The target was the HEPN domain-containing protein from Dictyobacter aurantiacus.

Target sequence: MDDASSESLLFHSSSLYGNVVLNFQPSAMSELGVYARAFHNAGQKLADAMFSLPSYHDVDACPIVFLYRHSLELYLKAIVYEGCKIERLDNENHPFPNYLLTQHKLSQFVGDVRKIFNNVGCIWETETEEMRTFDDFVRFVKEFDSVDEGSYTFRYPVKKDAQASVPPHFIFHVPAFCQHMDALLETLDAALTDIQLVYNQRFEIMCDQRPGEMG

Starting binder sequence: MSLSSNSEDNQNLVFRRLYRKAMRLKRKGASKEEIMKAVDELMEKYKDVVSPDVFALFRQQIEEALDS

Here is the predicted structure of the unmutated complex.
């Protein structure tokens, strides 16, 4: 046991197995996709655990929905961020949207995501009939916002005005929710991968054409 | 051309995509044969990004993961 770590009870290393290293330099925003995948995986594991037993507590669905919603938000932000990186290859002054750091309303991102798909040539490809088109995806996002606009509904039983976070007798089927969300999140992960590959390709083309990159 | 940085990044991106596709299909109950067919079809999409030798390695790694 290393006594040098005694000054920090929670955040210290050990000689034992189990250390993690978090290094978000040089660009913390590039970790949004990594976070999105981690929250998706966690949601799946928690849903599996919930239904591994012969009975379950209804409220255990709330952290599951939160993890899935958080993954969705992170994927949308990651796509917007990566799309802006591509735009900055042509215009280094192209801004990143201010809302990436502050906004939680999912419908705020879908317009920019559509623009990025169009600019990059990314095609909306999904395995499900329920979300065959990008407009189907927009409808699902608006459905989520109608229930959880501020990302509070599944973290707190009350809203900021002290009223209940869900309407009375709010009922939904958790396995169906997870099935649809798993399909959506995989579609977004695939799109994010393709956008990142486009960035790498265009970056290489730009470097080959820029005389000032001669050392 | 910046061979080492973008090539490795592209390889990691493509492998992650292939691996996640395989694990998603496994989770949905697809057979190993169905999974590897889907992986091979997806590899075709990325044939201009990753060399055939690297794809062969990726394919082997995914098969081994499915066998465990």
């Amino acid at each position: 046991m290393d006594d040098a770590s005694s000054e920090s009870l929670l955040f210290h290393s050990s000689s034992l197995y189990g250390n993690v290293v978090l290094n978000f330099q040089p660009s913390a925003m590039s970790e949004l996709g990594v976070y999105a995948r981690a929250f998706h995986n966690a949601g799946q594991k928690l849903a599996d655990a919930m239904f591994s037993l012969p009975s379950y507590h209804d409220v255990d669905a709330c952290p599951i929905v939160f993890l899935y919603r958080h993954s969705l938000e992170l994927y949308l932000k990651a796509i917007v961020y990566e799309g802006c990186k591509i735009e900055r290859l042509d215009n280094e002054n192209h801004p990143f949207p201010n809302y990436l750091l502050t906004q939680h309303k999912l419908s705020q991102f879908v317009g920019d995501v559509r623009k990025i798909f169009n600019n990059v040539g990314c095609i909306w490809e999904t395995e499900t009939e329920e979300m065959r088109t990008f407009d189907d995806f927009v409808r699902f996002v608006k459905e989520f916002d109608s229930v959880d606009e501020g990302s509070y509904t599944f973290r707190y039983p009350v809203k900021k005005d002290a009223q209940a976070s869900v309407p009375p007798h709010f009922i939904f089927h958790v396995p169906a929710f997870c099935q649809h969300m798993d399909a959506l999140l995989e579609t977004l992960d695939a799109a994010l991968t393709d956008i990142q590959l486009v960035y790498n390709q265009r970056f290489e083309i730009m470097c080959d054409q820029r005389p000032g990159e001669m050392g | 051309m910046s061979l080492s940085s973008n090539s490795e990044d592209n390889q990691n991106l493509v492998f992650r995509r292939l691996y996640r596709k395989a694990m998603r299909l496994k989770r949905k109950g697809a057979s190993k044969e169905e999974i590897m067919k889907a992986v091979d079809e997806l590899m075709e999409k990325y044939k201009d990004v990753v060399s055939p030798d690297v794809f062969a390695l990726f394919r082997q790694q995914i098969e081994e993961a499915l066998d465990s």

Every structure and binding outcome described here was predicted by computation, and none was measured.

The first round tried K21R in the binder's first helix, where the lysine formed a salt bridge with the target's E127. The model expected binding to hold, and the starting sequence remained the working design. The arginine lost the bridge and only grazed the target's E186, which suggested that this particular charge pair contributed little.

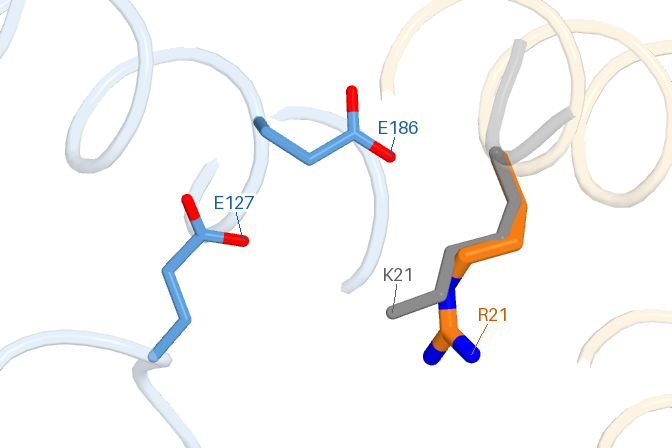
K21R beside the target's E127 and E186, with the old side chain in gray, the new one in orange and target residues in blue. Here and below, any dashes link polar atoms that lie close in one sampled model; some don't hold up in repeat predictions, and the text doesn't count them.

Round two made the edit R24F, one helical turn along. The binder's R24 paired with the target's E127 and lay against A183 and E186. Compared with the working design, the edit produced equivalent predicted binding and was not kept. The phenylalanine rested on the target's E127, D182, A183 and E186, while the binder's R17 picked up D189 and T193 and its R20 let go of E186. Broader packing by the ring may have made up for the missing charge.

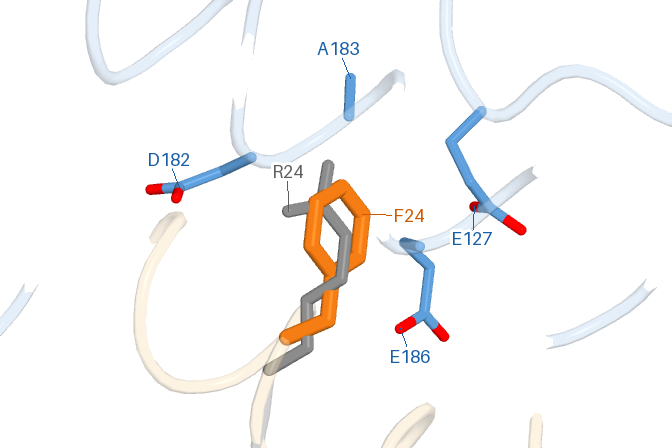
R24F with the target's E127, D182, A183 and E186.

Round three combined D9K and Y46W. The binder's D9 hydrogen-bonded to the target's N200, and Y46, on the second helix, hydrogen-bonded to D194 and leaned on L197. This variant's computed binding was far weaker than the working design's, so it was dropped. K9 found no lasting partner, and W46 touched D194 and L197 without the hydrogen bond that the tyrosine hydroxyl had offered. The binder's R27 also swung from the target's Q44 and D48 to E186. Either lost hydrogen bond, or that rearrangement, could have been responsible.

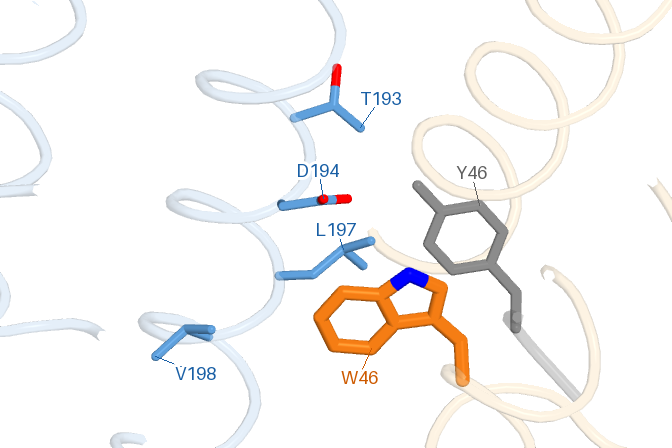
Y46W with the target's T193, D194, L197 and V198.

Next came N10M with R20A. The binder's N10 touched the target's L197 and hydrogen-bonded to N200. Its R20 formed salt bridges with E186 and D189, though it also lay against the like-charged R37. For this pair, the model expected binding to fall steeply, and neither edit was retained. Methionine still reached L197 and N200 but made no hydrogen bond, alanine was too short to reach the target, and the binder's D9 lost its bond to N200. Stripping polar contacts from both places probably hurt, though the effects could not be separated.

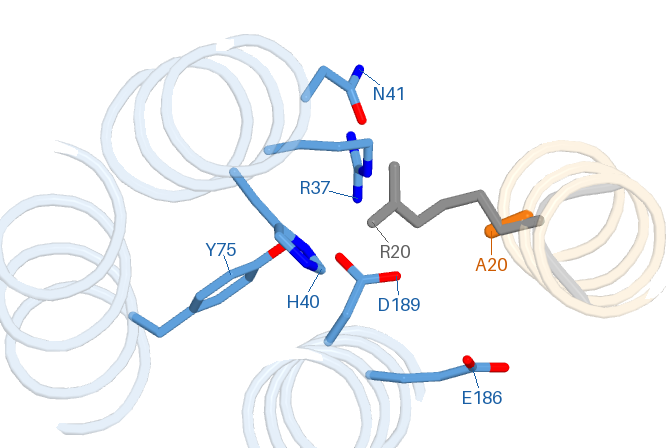
R20A with the target's R37, H40, N41, Y75, E186 and D189.

Round five tested R17I alone. This binder arginine lay over the target's A190 and formed a salt bridge with D194. The edit produced much looser predicted binding than the working design and was discarded. Isoleucine contacted A190 and D189, and the neighboring R20 gave up its bridge to E186. Although A190 is nonpolar, it is flanked by acidic residues, so the site probably suited arginine, which could lay its stem over the alanine and still reach a carboxylate.

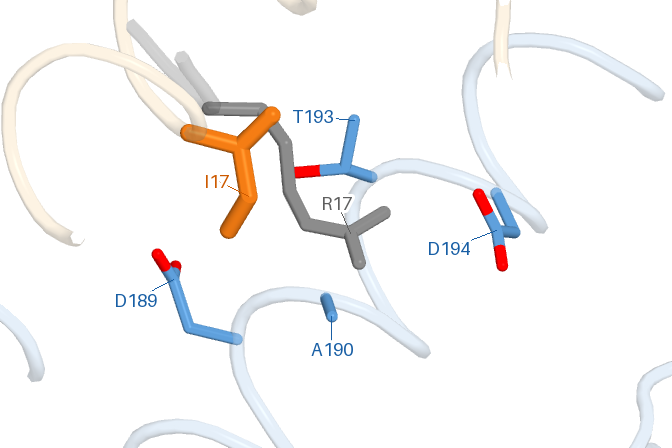
R17I with the target's D189, A190, T193 and D194.

In round six the edit was L13Y, at a binder leucine nestled against the target's Q196 and L197. The variant's modelled binding was weaker, and the leucine stayed. Tyrosine touched the same residues, but the binder's D9 no longer hydrogen-bonded to N200. A rigid ring with a polar tip may have fitted less comfortably than leucine, without gaining any new partner.

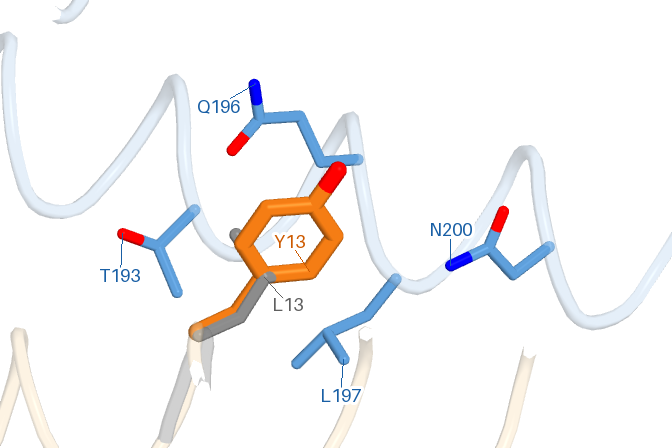
L13Y with the target's T193, Q196, L197 and N200.

Round seven tried R24Q, again replacing the binder arginine that bridged to the target's E127 and touched A183 and E186. The model expected binding to stay level, so the working design was unchanged. Glutamine left those partners and hydrogen-bonded to the target's Q44, while the binder's R20 gained a hydrogen bond to N41. As with phenylalanine, other contacts seemed able to stand in for a positive charge here.

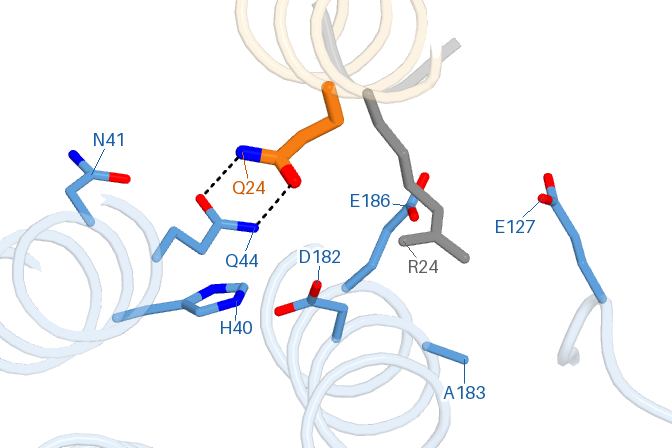
R24Q with the target's H40, N41, Q44, E127, D182, A183 and E186.

Round eight paired N6S with V49I. Near the start of the binder's first helix, N6 hydrogen-bonded to the backbone of the target's N200, while V49 on the second helix only brushed L197. Together the edits gave predicted binding equivalent to the working design's and were not carried forward. Serine touched and hydrogen-bonded to the target's E204, and the larger isoleucine made fuller contact with L197. Swapping one hydrogen bond for another and adding a little packing apparently yielded no net benefit.

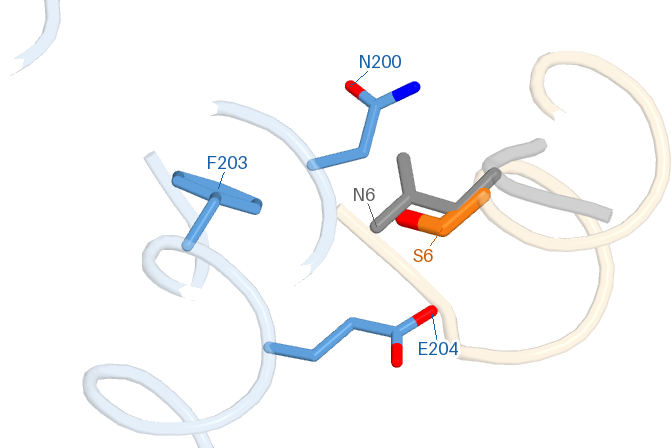
N6S with the target's N200, F203 and E204.

The ninth round tried S7N, at a binder serine with no persistent contact to the target. Computed binding was on par with that of the working design, which stayed in place. The asparagine made no lasting contact either, so exchanging small polar residues away from the interface probably had little to act on.

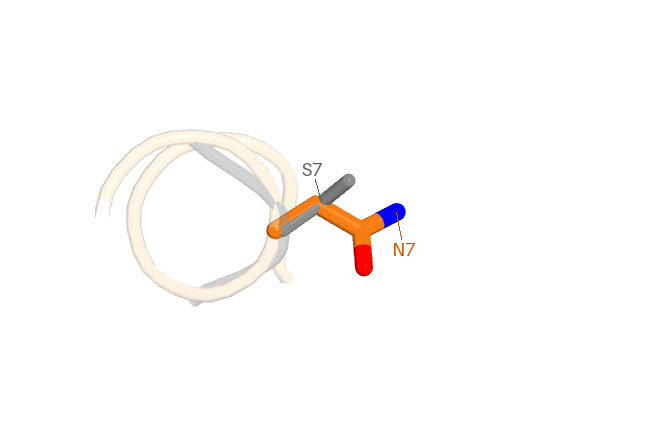
S7N, with no target residue near enough to be drawn.

Round ten combined D9Y and R27E. The binder's D9 hydrogen-bonded to the target's N200, and R27 lay along Q44 and formed a salt bridge with D48. The model expected binding to drop sharply, and the pair was rejected. Tyrosine rested against N200 without a hydrogen bond, and glutamate put a negative charge close to D48. Turning attraction into repulsion was a plausible cause, but the edit at position 9 could have shared in the loss.

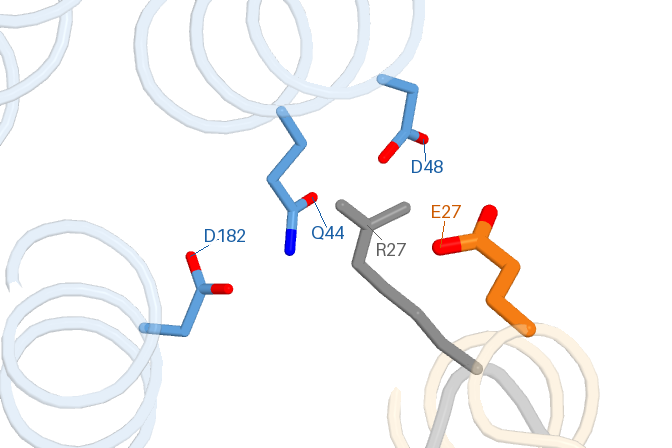
R27E with the target's Q44, D48 and D182.

Round eleven tested R24H, at the binder arginine that paired with the target's E127 and contacted A183 and E186. It produced tighter predicted binding, and this variant became the working design. Histidine hydrogen-bonded to E127 and set its ring against E127, D182 and E186. Nearby in the binder, R17 gained a salt bridge to D189 and contact with T193, K28 settled against E127, and R20 lost its bridge to E186. Phenylalanine had offered a ring without a hydrogen bond, and glutamine a hydrogen bond elsewhere without the packing. Histidine may have done better by supplying both at E127.

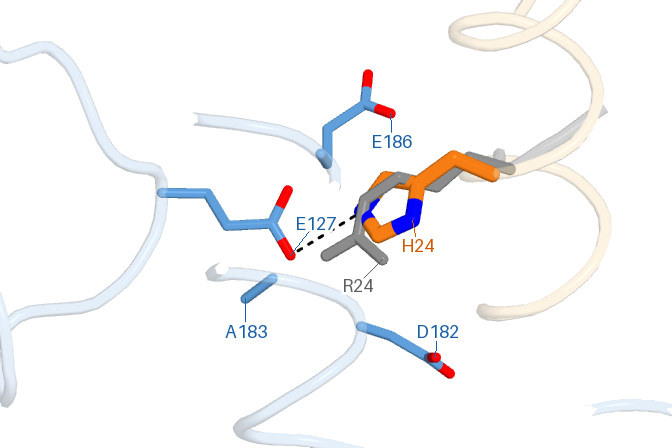
R24H with the target's E127, D182, A183 and E186.

With H24 in place, round twelve tried N10P. The binder's N10 touched the target's L197 and hydrogen-bonded to N200. The variant's modelled binding matched the working design's, and it was not adopted. Proline only rested against N200, and the binder's D9 lost its hydrogen bond too. Meanwhile the binder's L3 moved from the target's E204 to F203, C207 and M214. Proline tends to disturb helices, but this near the N-terminus it may have repositioned the tip, with new hydrophobic contacts offsetting the losses.

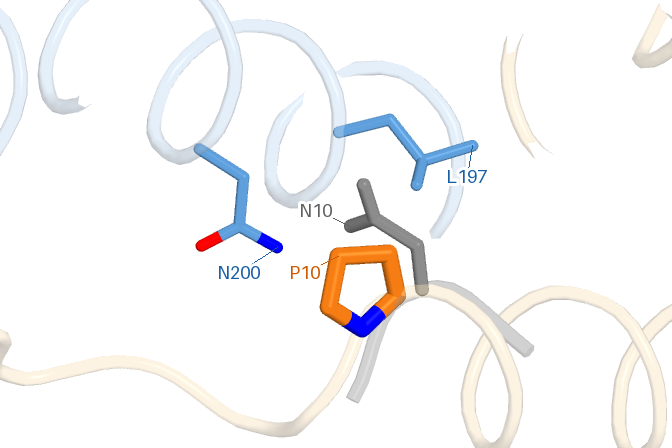
N10P with the target's L197 and N200.

Round thirteen joined N10T and L13H. Both original binder residues touched the target's L197, with N10 also hydrogen-bonding to N200 and L13 also contacting Q196. The model expected binding to fall, so both edits were set aside. Threonine preserved the asparagine's contacts, and histidine kept the leucine's while adding a hydrogen bond to Q196. The contacts therefore did not explain the decline. A preference for an aliphatic side chain at 13 would fit the tyrosine result, but threonine, which is less favorable in helices, could also have contributed.

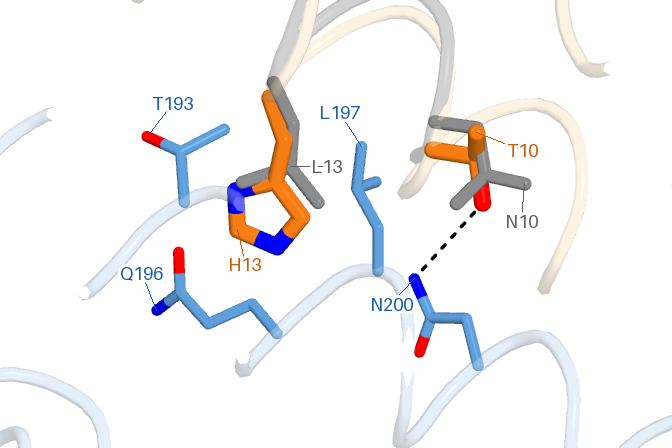
L13H and N10T with the target's T193, Q196, L197 and N200.

In round fourteen the edit was R27S. In the working design, this binder arginine lay against the target's Q44 and formed salt bridges with both D48 and D182. The edit gave looser predicted binding and was not kept. Serine had no stable contact with the target. Since nothing else was edited, this was the clearest sign that the long, positive side chain was useful between those aspartates.

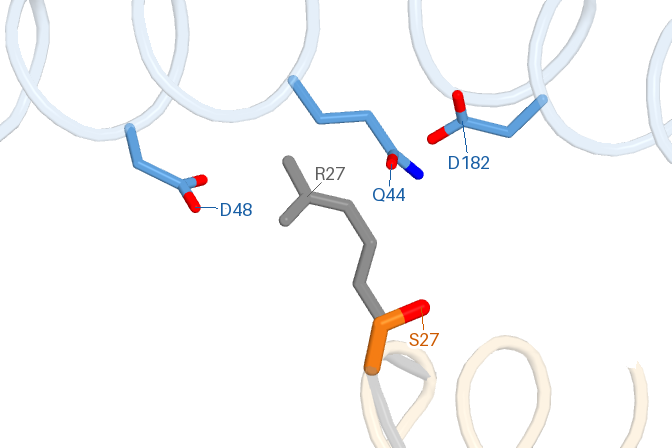
R27S with the target's Q44, D48 and D182.

Round fifteen made V14A and R27A together. The binder's V14 sat against the target's L197, and R27 engaged Q44, D48 and D182. Computed binding was far weaker than for the working design, and the variant was dropped. Neither alanine held on to the target, and the binder's Y46 lost its hydrogen bond to D194. The fall exceeded that for R27S, hinting that valine helped support the packing around L197, although V14A was never tested alone.

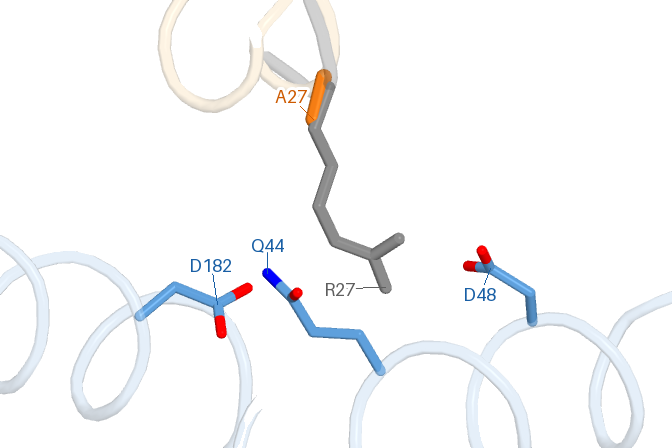
R27A with the target's Q44, D48 and D182.

Round sixteen tried R20Q with K28Y. The binder's R20 now bridged to the target's D189 and hydrogen-bonded to N41 while lying against the positive R37, and K28 formed a salt bridge with E127. The model expected binding to hold steady, leaving the working design as it was. Glutamine only skimmed R37, H40, E186 and D189, whereas tyrosine touched Q179 and D182 and hydrogen-bonded to the latter. Relief from repulsion near R37 and the tyrosine's new contacts may have balanced the lost salt bridges.

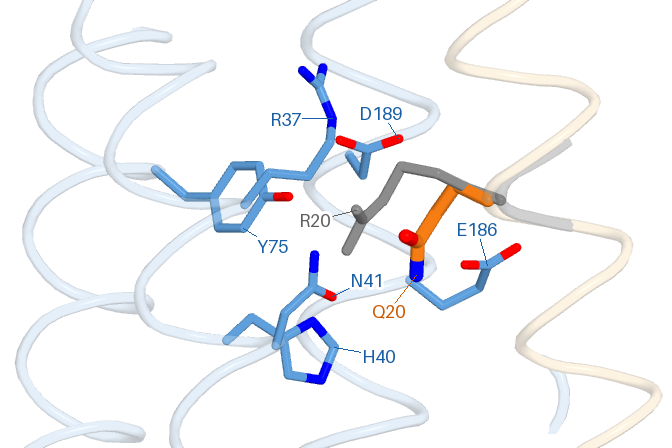
R20Q with the target's R37, H40, N41, Y75, E186 and D189.

Round seventeen combined N6I and K21R. In the working design, the binder's N6 rested against the target's E204, and K21 made only glancing contact with E186. The pair produced tighter predicted binding, and both edits were carried forward. Isoleucine spread across N200, F203 and E204, giving the target's phenylalanine a nonpolar partner, and arginine formed salt bridges with E127 and E186. K21R had made no clear difference in round one, but that was before H24 and without these bridges, so the gain could have come from either edit or both.

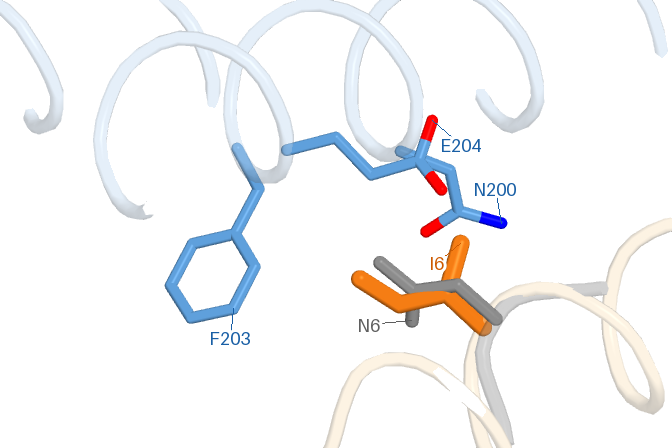
N6I with the target's N200, F203 and E204.

The best design overall thus carried N6I, K21R and R24H. It was predicted to bind better than the starting design, with a confidently modelled interface.

Final binder sequence: MSLSSISEDNQNLVFRRLYRRAMHLKRKGASKEEIMKAVDELMEKYKDVVSPDVFALFRQQIEEALDS

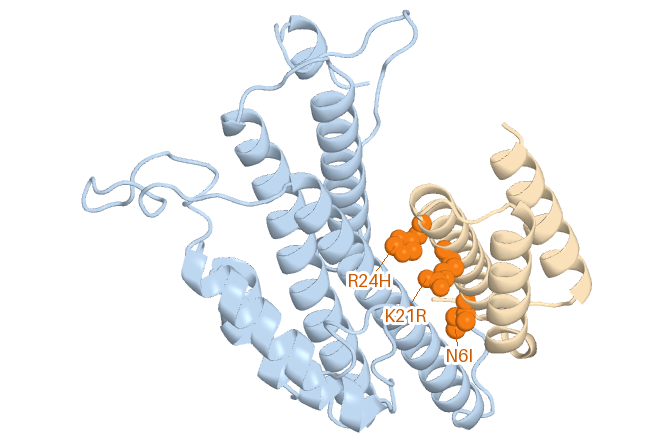
The whole final complex, with the target in pale blue, the binder in pale orange and the side chains that differ from the start as orange spheres.

For this target, the predictions favored a binder whose first helix laid positive side chains along a largely acidic surface. The clearest cases were the binder's R17, over the target's A190 and finally paired with E186 and D189, and its R27, between D48 and D182. At binder position 24, histidine was preferred, probably as a ring that could also hydrogen-bond to E127, with R21 and K28 pairing with that same glutamate. Position 20 was less clear-cut, lying near both the target's D189 and its positive R37.

Toward the binder's N-terminus, the favored design placed aliphatic side chains against the target's hydrophobic residues, with L13 and V14 on L197 and I6 on F203. Hydrogen bonds framed that patch, from the binder's D9 and N10 to N200 and from Y46 to D194, although those to N200 could be lost without a predicted penalty when the helix tip found other contacts. The predictions argued against isoleucine at 17, a short or acidic residue at 27 and a ring at 13. On the weaker evidence of paired edits, they also discouraged shrinking V14 or giving up several polar contacts with nothing in return.